The target is a DUF4288 domain-containing protein from Bacillaceae: MYNWLSIKVVANQRQDDQAAQDTYEFFHDILTEDHLVSDLSVEVSHEYYVVHYRQNGEEDSKKFPVELIEALLTSIENEPKYNHQ

The starting antibody Fv, numbered sequentially along each chain: VH: QVQLVQSGAEVKKPGASVKVSCKASGYTFTKYDINWVRQAPGQGLEWMGLIEPKDNIKNYAQKLQGRVTMTTDTSTSTAYMELRSLRSDDTAVYYCARYDKKTNFDYWGQGTLVTVSS VL: DIQMTQSPSSLSASVGDRVTITCKASQNVYNSLGWYQQKPGKAPKRLIYSASNLASGVPSRFSGSGSGTEFTLTISNLQPEDFATYYCQQHLGFYVTFGQGTKLEIK

A model of the two together, with the target as the first chain:
Amino acid sequence: MYNWLSIKVVANQRQDDQAAQDTYEFFHDILTEDHLVSDLSVEVSHEYYVVHYRQNGEEDSKKFPVELIEALLTSIENEPKYNHQ
Amino acid sequence: QVQLVQSGAEVKKPGASVKVSCKASGYTFTKYDINWVRQAPGQGLEWMGLIEPKDNIKNYAQKLQGRVTMTTDTSTSTAYMELRSLRSDDTAVYYCARYDKKTNFDYWGQGTLVTVSS
Amino acid sequence: DIQMTQSPSSLSASVGDRVTITCKASQNVYNSLGWYQQKPGKAPKRLIYSASNLASGVPSRFSGSGSGTEFTLTISNLQPEDFATYYCQQHLGFYVTFGQGTKLEIK
């Protein structure tokens, strides 16, 4: 879940970054196809990301600090080599 | 060619709910996100949230958490925004907008006036 | 939340003038910033995306600059159709925030 959400944040911000899009699709497929996760939704607050999902017929959620999830995006956005068109 | 057509104006009483539709045409619906933005009379633009039709992912403005639900019907290329427990300060024009992370809000619906009064 | 503050809140100018509208972010938004024009009774119209890219169909007298926390919209050689309200907007991450708006009026 963490890897999926972390790369989703990057892929959302950088929609013309094909490597980020491919990595997102890879982790999304692992969740939905290998782990049978469905009904994914993301709730964002000032302090937390909350991922809501369904697995094995049950609804559940996982909570992640904003700083933890956005760390990869922050690193990429501060690195000049990743900001080329 | 890209077009977002919203449902008509609505008048509601406090405590009711409203559901505004936004029918998209001229592009692949699941390729872009739909954002909702409202504007109270004489006020600025306020972002309400977004929905990603491809993966059914939603993100809501913090002040609206618990009162708003955004959905899509991919078979009709239509997005919906439902706002519950309406108050008079929810009186606004409600816009849907197509979103791309590179090009931002490139196409907007015509707006839907929702009036909340007793 | 990232707050966006526009300056000035209103501005009077004449046709042919050059005007500048400033937008400050409460934290680094990189280049994830747009500018929009809105006329009364109409939906907003995109002018600038990614801080400095002119949207298709927008006259070249509009330009955007800046990055990080401070951004500028410049309108050169003002035309009658440019009298409107202007908004900056950040879209870093999952949050979107608009500035409070700048009303550009005819002098």

All structures and binding changes here are computed predictions, not measurements.

## Trial 1

Problem: What do VH Glu52Asn and Asp55Asn in CDR-H2 do alongside VL Tyr95Arg in CDR-L3?

Solution: Predicted affinity decreases. Neither design docks convincingly, so no contact explains the drop. The starting design remains the template.

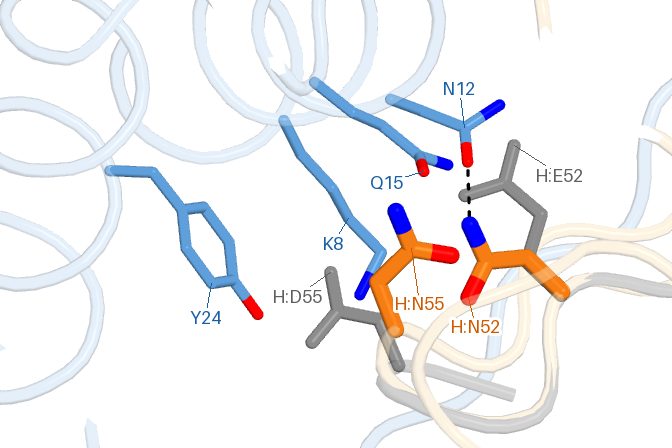
VH Glu52Asn and Asp55Asn, overlaid on the new pose near target Lys8 and Tyr24, with old side chains gray, new ones orange and target residues blue. In every panel, a dashed line is a polar contact in that particular model; the discussion ignores those that don't recur across predictions.

## Trial 2

Problem: How do VH Asp55Trp, VH Asp100Asn and VL Asn28Thr fare?

Solution: They are expected to hurt. Two negative charges go, but placement remains too uncertain to say why the design suffers. The template stays.

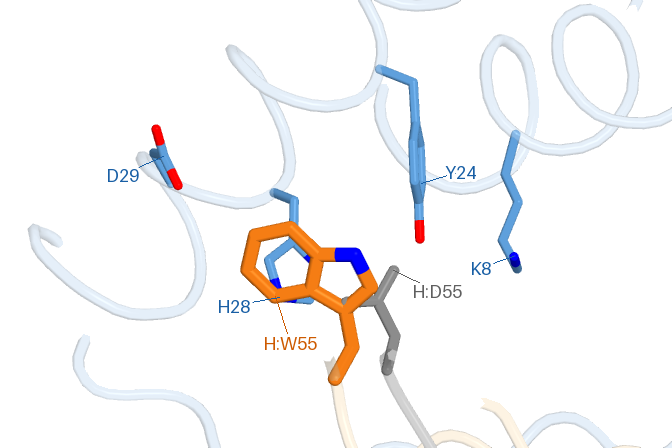
VH Asp55Trp near target Lys8, Tyr24 and His28.

## Trial 3

Problem: What follows from VL Tyr30Phe in CDR-L1 with Gly93Leu and Tyr95Arg in CDR-L3?

Solution: Predicted affinity increases, and this becomes the template. A defined interface appears against the target's helices. VL Phe30 lies against target Glu77, VL Leu93 meets target Val9, Glu70 and Leu73, and VL Arg95 forms a salt bridge with target Glu70. Nonpolar packing and charge pairing plausibly cooperate.

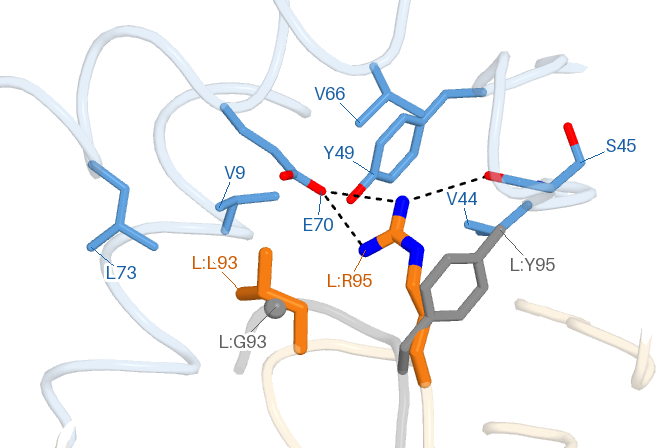
VL Gly93Leu and Tyr95Arg near target Val9, Glu70 and Leu73.

## Trial 4

Problem: What if VH Asp55Ile joins VL Leu93Met and Arg95Leu?

Solution: Predicted affinity decreases sharply, so the template stands. The variant has no reliable placement. VH Asp55 had a salt bridge with target Lys8 and hydrogen bonds to target Tyr24 and His28. Isoleucine's side chain offers neither, and leucine cannot replace VL Arg95's charge, though the individual costs are unknown.

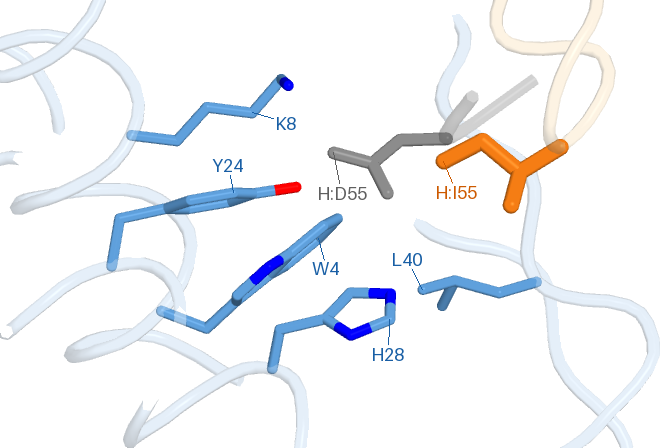
VH Asp55Ile, overlaid on the earlier pose near target Trp4, Lys8, Tyr24 and His28.

## Trial 5

Problem: What comes of VH Asp33Tyr, Asp55Asn and Lys102Gln, one in each heavy-chain CDR?

Solution: They are expected to hurt badly and are dropped. Docking becomes uncertain. VH Asp33 had no steady partner, but VH Asp55 and Lys102 paired with target Lys8 and Asp16, respectively. Amides can hydrogen-bond but cannot form salt bridges, which may explain the loss.

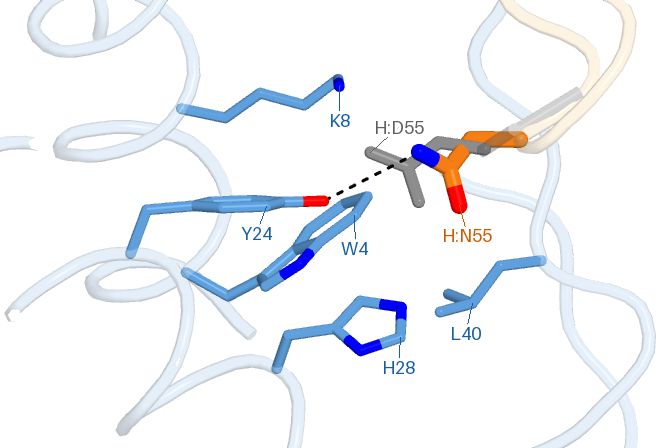
VH Asp55Asn near target Lys8, Tyr24 and His28.

## Trial 6

Problem: How does CDR-L3 respond to VL Leu93Gly and Arg95Trp?

Solution: Predicted affinity decreases steeply, leaving the template unchanged. No dependable pose remains. Glycine removes the side chain that touched target Val9 and Leu73, and tryptophan removes the charge facing target Glu70. This trial cannot separate the effects.

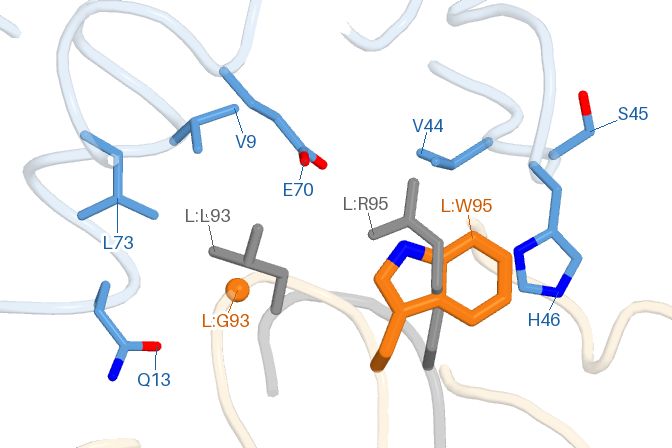
VL Leu93Gly and Arg95Trp near target Val9, Glu70 and Leu73.

## Trial 7

Problem: What happens with VL Phe30Trp and Phe94Lys?

Solution: A large decrease in affinity is predicted, and neither is kept. The pose becomes unreliable. VL Phe94 had nestled against target Lys8, Val44 and Tyr49, where a positive charge probably fits poorly. The larger ring at VL 30, formerly against target Glu77, could also contribute.

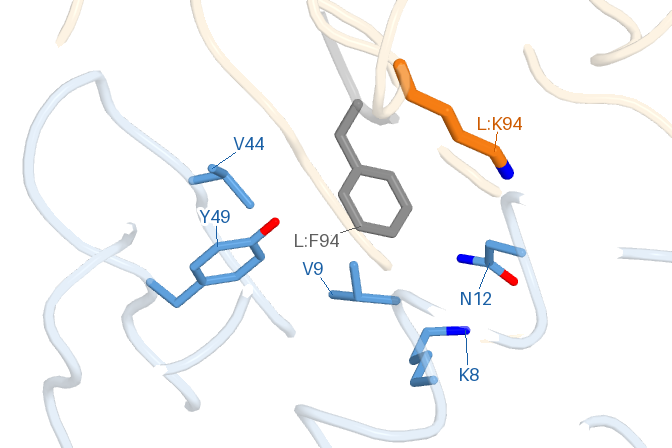
VL Phe94Lys near target Lys8, Val44 and Tyr49.

## Trial 8

Problem: Where do VH Asn56Ser, VL Ser32Ala and VL Phe94Met lead?

Solution: They are expected to hurt greatly, so the template holds. The model cannot place this variant with confidence. Alanine lacks the hydroxyl with which VL Ser32 could bond to target Gln13, serine shortens VH Asn56 beside target Ser41, and methionine may fill VL Phe94's niche less well than a ring.

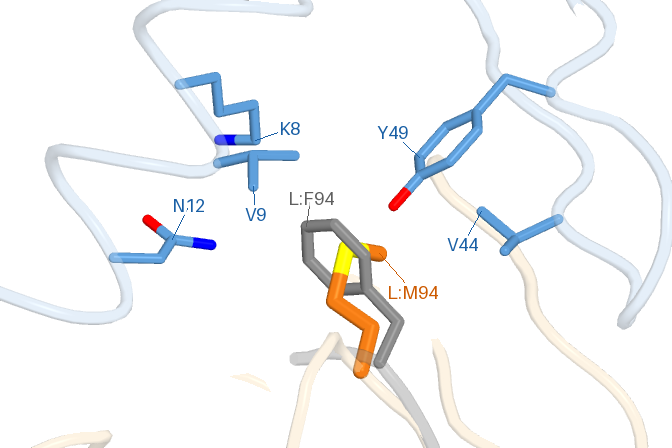
VL Phe94Met, overlaid on the earlier pose near target Val9, Val44 and Tyr49.

## Trial 9

Problem: What is the effect of VH Asn56Trp with VL Arg95Phe?

Solution: Predicted affinity decreases heavily, and both are discarded. Docking is again unresolved. Tryptophan might crowd VH 56's backbone hydrogen bond to target Val42. Every trial replacing VL Arg95 has fared badly, suggesting that its bridge to target Glu70 matters, although other swaps always came along.

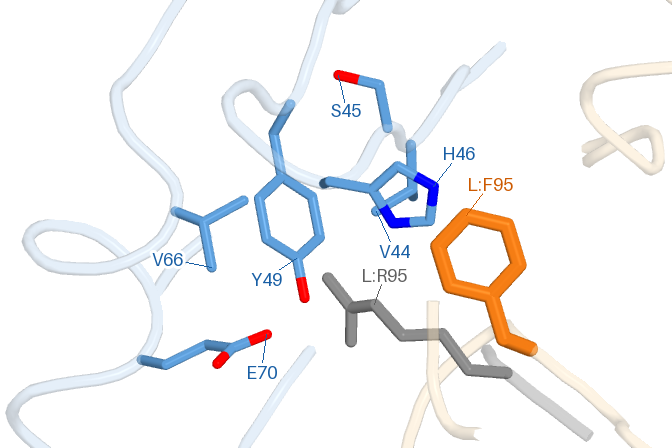
VL Arg95Phe near target Val66 and Glu70.

## Trial 10

Problem: What does VH Lys58Leu do alone in CDR-H2?

Solution: Predicted affinity is essentially unchanged, and the template keeps lysine. Both residues hydrogen-bond backbone to backbone with target Val42 and Val44, on a strand, which probably makes the side chain secondary. New contacts elsewhere, with target Leu40 and Asn12, bring no clear benefit.

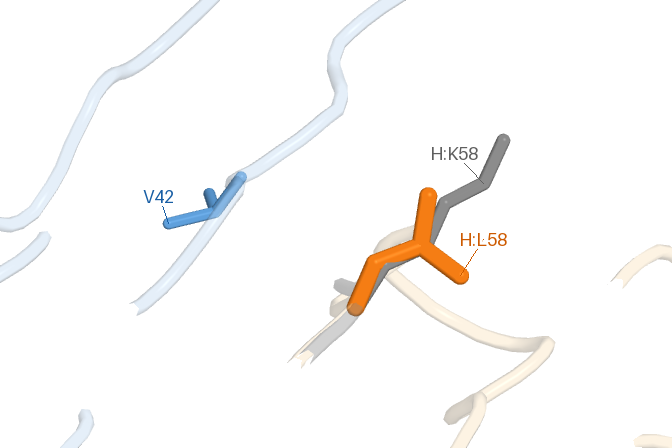
VH Lys58Leu beside target Val42.

## Trial 11

Problem: How do VL Ala55Asp in CDR-L2 and Leu92Phe in CDR-L3 perform?

Solution: They are expected to help, and both enter the template. VL Leu92 only grazed target Gln13, whereas phenylalanine rests against both Gln13 and Leu73. This fuller packing is a plausible cause, since VL 55 has no steady contact either way, but neither swap is isolated. VL Phe94 meanwhile leaves target Lys8.

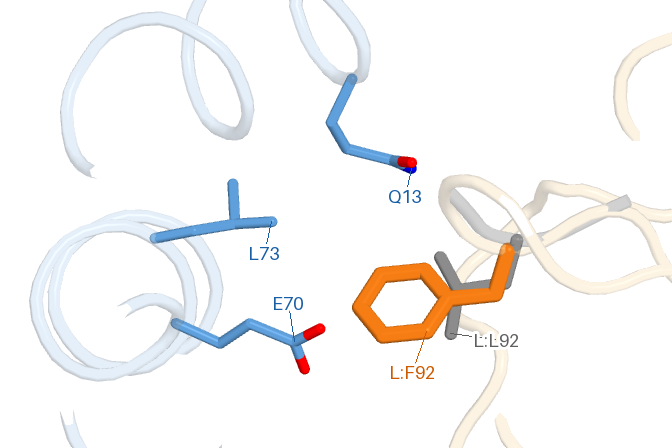
VL Leu92Phe near target Gln13 and Leu73.

## Trial 12

Problem: What about VH Asp33Pro alone in CDR-H1?

Solution: Predicted affinity decreases, so aspartate stays. Neither residue steadily touches the target, suggesting an indirect effect, perhaps through loop shape. Despite some added VL packing, VH Lys102 loses its salt bridge with target Asp16, and VH Lys101 shifts from target Asn12 to Gln13.

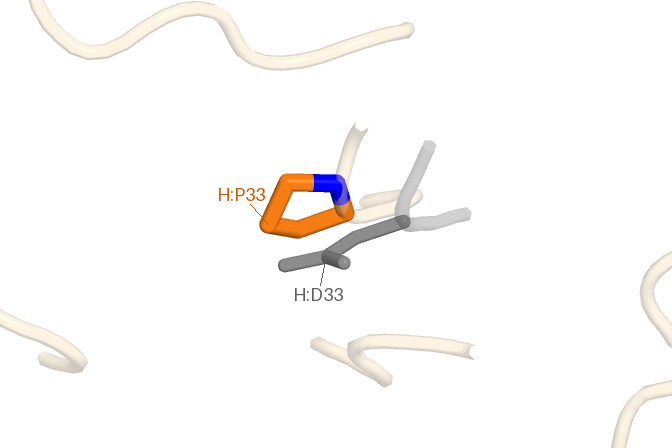
VH Asp33Pro, with no target residue close enough to draw.

## Trial 13

Problem: What results from VH Asp100Glu with VL Ser32Asn and Leu93Gly?

Solution: Predicted affinity increases greatly, making this the template. VL Asn32 keeps serine's hydrogen bond to target Gln13 and also reaches target Glu77. VL Gly93 trades leucine's packing for a backbone hydrogen bond to target Gln13. VH 100 still has no steady partner, but VH Asp33 now bonds to target Asn12.

This richer polar network may explain the gain. Glycine's return also suggests that Trial 6 suffered from losing VL Arg95, though the surrounding residues differ.

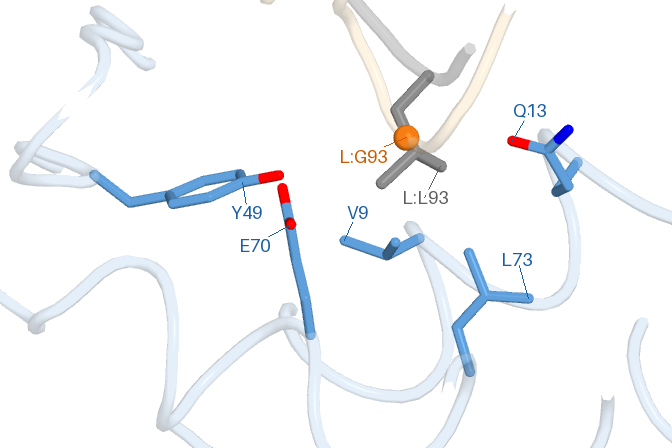
VL Leu93Gly near target Val9, Gln13 and Leu73.

## Trial 14

Problem: What does VH Phe105Lys do alone in CDR-H3?

Solution: It is expected to help and joins the template. Neither side chain steadily contacts the target, so the benefit appears indirect. VH Asp55 gains a hydrogen bond to target Trp4 and VH Lys101 gains one to target Asn12, while VH Tyr99 loses its bond to target Gln13's backbone.

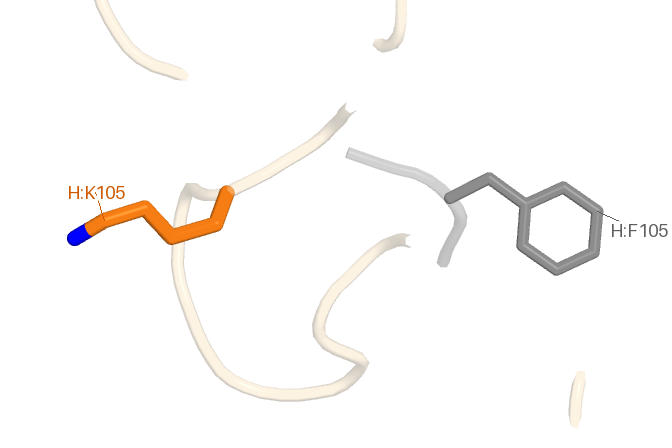
VH Phe105Lys, overlaid on the new pose, with no target residue close enough to draw.

## Trial 15

Problem: How do VH Asp33Phe, VH Asn59Gly and VL Asn32Asp turn out?

Solution: Predicted affinity decreases sharply, and the template is retained. VL Asp32 still bonds to target Gln13 but puts a negative charge beside target Glu77, probably causing repulsion. VH Phe33 replaces a hydrogen bond to target Asn12 with packing, and VH Gly59 only brushes target Val44, where asparagine had packed. Any of these could contribute.

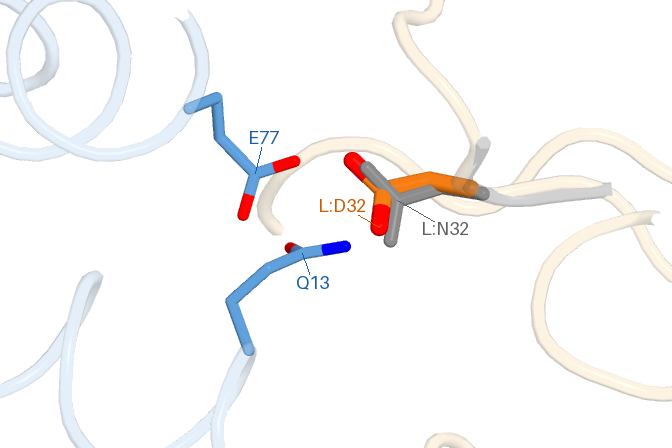
VL Asn32Asp near target Gln13 and Glu77.

## What the predictions favor

The best design comes from Trial 14, with far higher predicted affinity than the start. It carries VH Asp100Glu and Phe105Lys, plus VL Tyr30Phe, Ser32Asn, Ala55Asp, Leu92Phe and Tyr95Arg.

Its sequence: VH: QVQLVQSGAEVKKPGASVKVSCKASGYTFTKYDINWVRQAPGQGLEWMGLIEPKDNIKNYAQKLQGRVTMTTDTSTSTAYMELRSLRSDDTAVYYCARYEKKTNKDYWGQGTLVTVSS VL: DIQMTQSPSSLSASVGDRVTITCKASQNVFNNLGWYQQKPGKAPKRLIYSASNLDSGVPSRFSGSGSGTEFTLTISNLQPEDFATYYCQQHFGFRVTFGQGTKLEIK

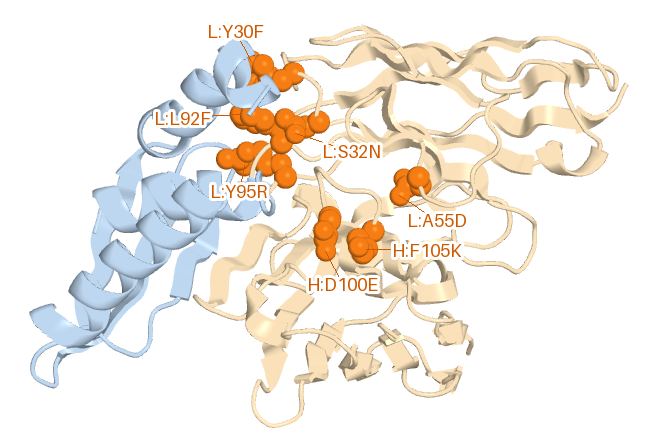
The final complex, with the target pale blue, the binder pale orange and changed side chains as orange spheres.

The predictions favor complementary charges: VH Glu52 and Asp55 for target Lys8, VL Arg95 for target Glu70, and VH Lys102, now paired with target Glu77. They favor phenylalanines at VL 30, 92 and 94, covering target Thr74, Leu73 and the Val9–Tyr49 patch, respectively.

Target Asn12 and Gln13 suit hydrogen-bonding partners: VH Asp33 and Lys101 for the former, VL Asn32 and the backbone of VL His91 and Gly93 for the latter. VH 56 and 58 hold the target's strand through their backbones, with leucine tolerated at VH 58.

The predictions discourage proline at VH 33. Less certainly, because those swaps came in groups, they discourage neutralizing the salt bridges, removing the ring at VL 94, or placing an acid beside target Glu77.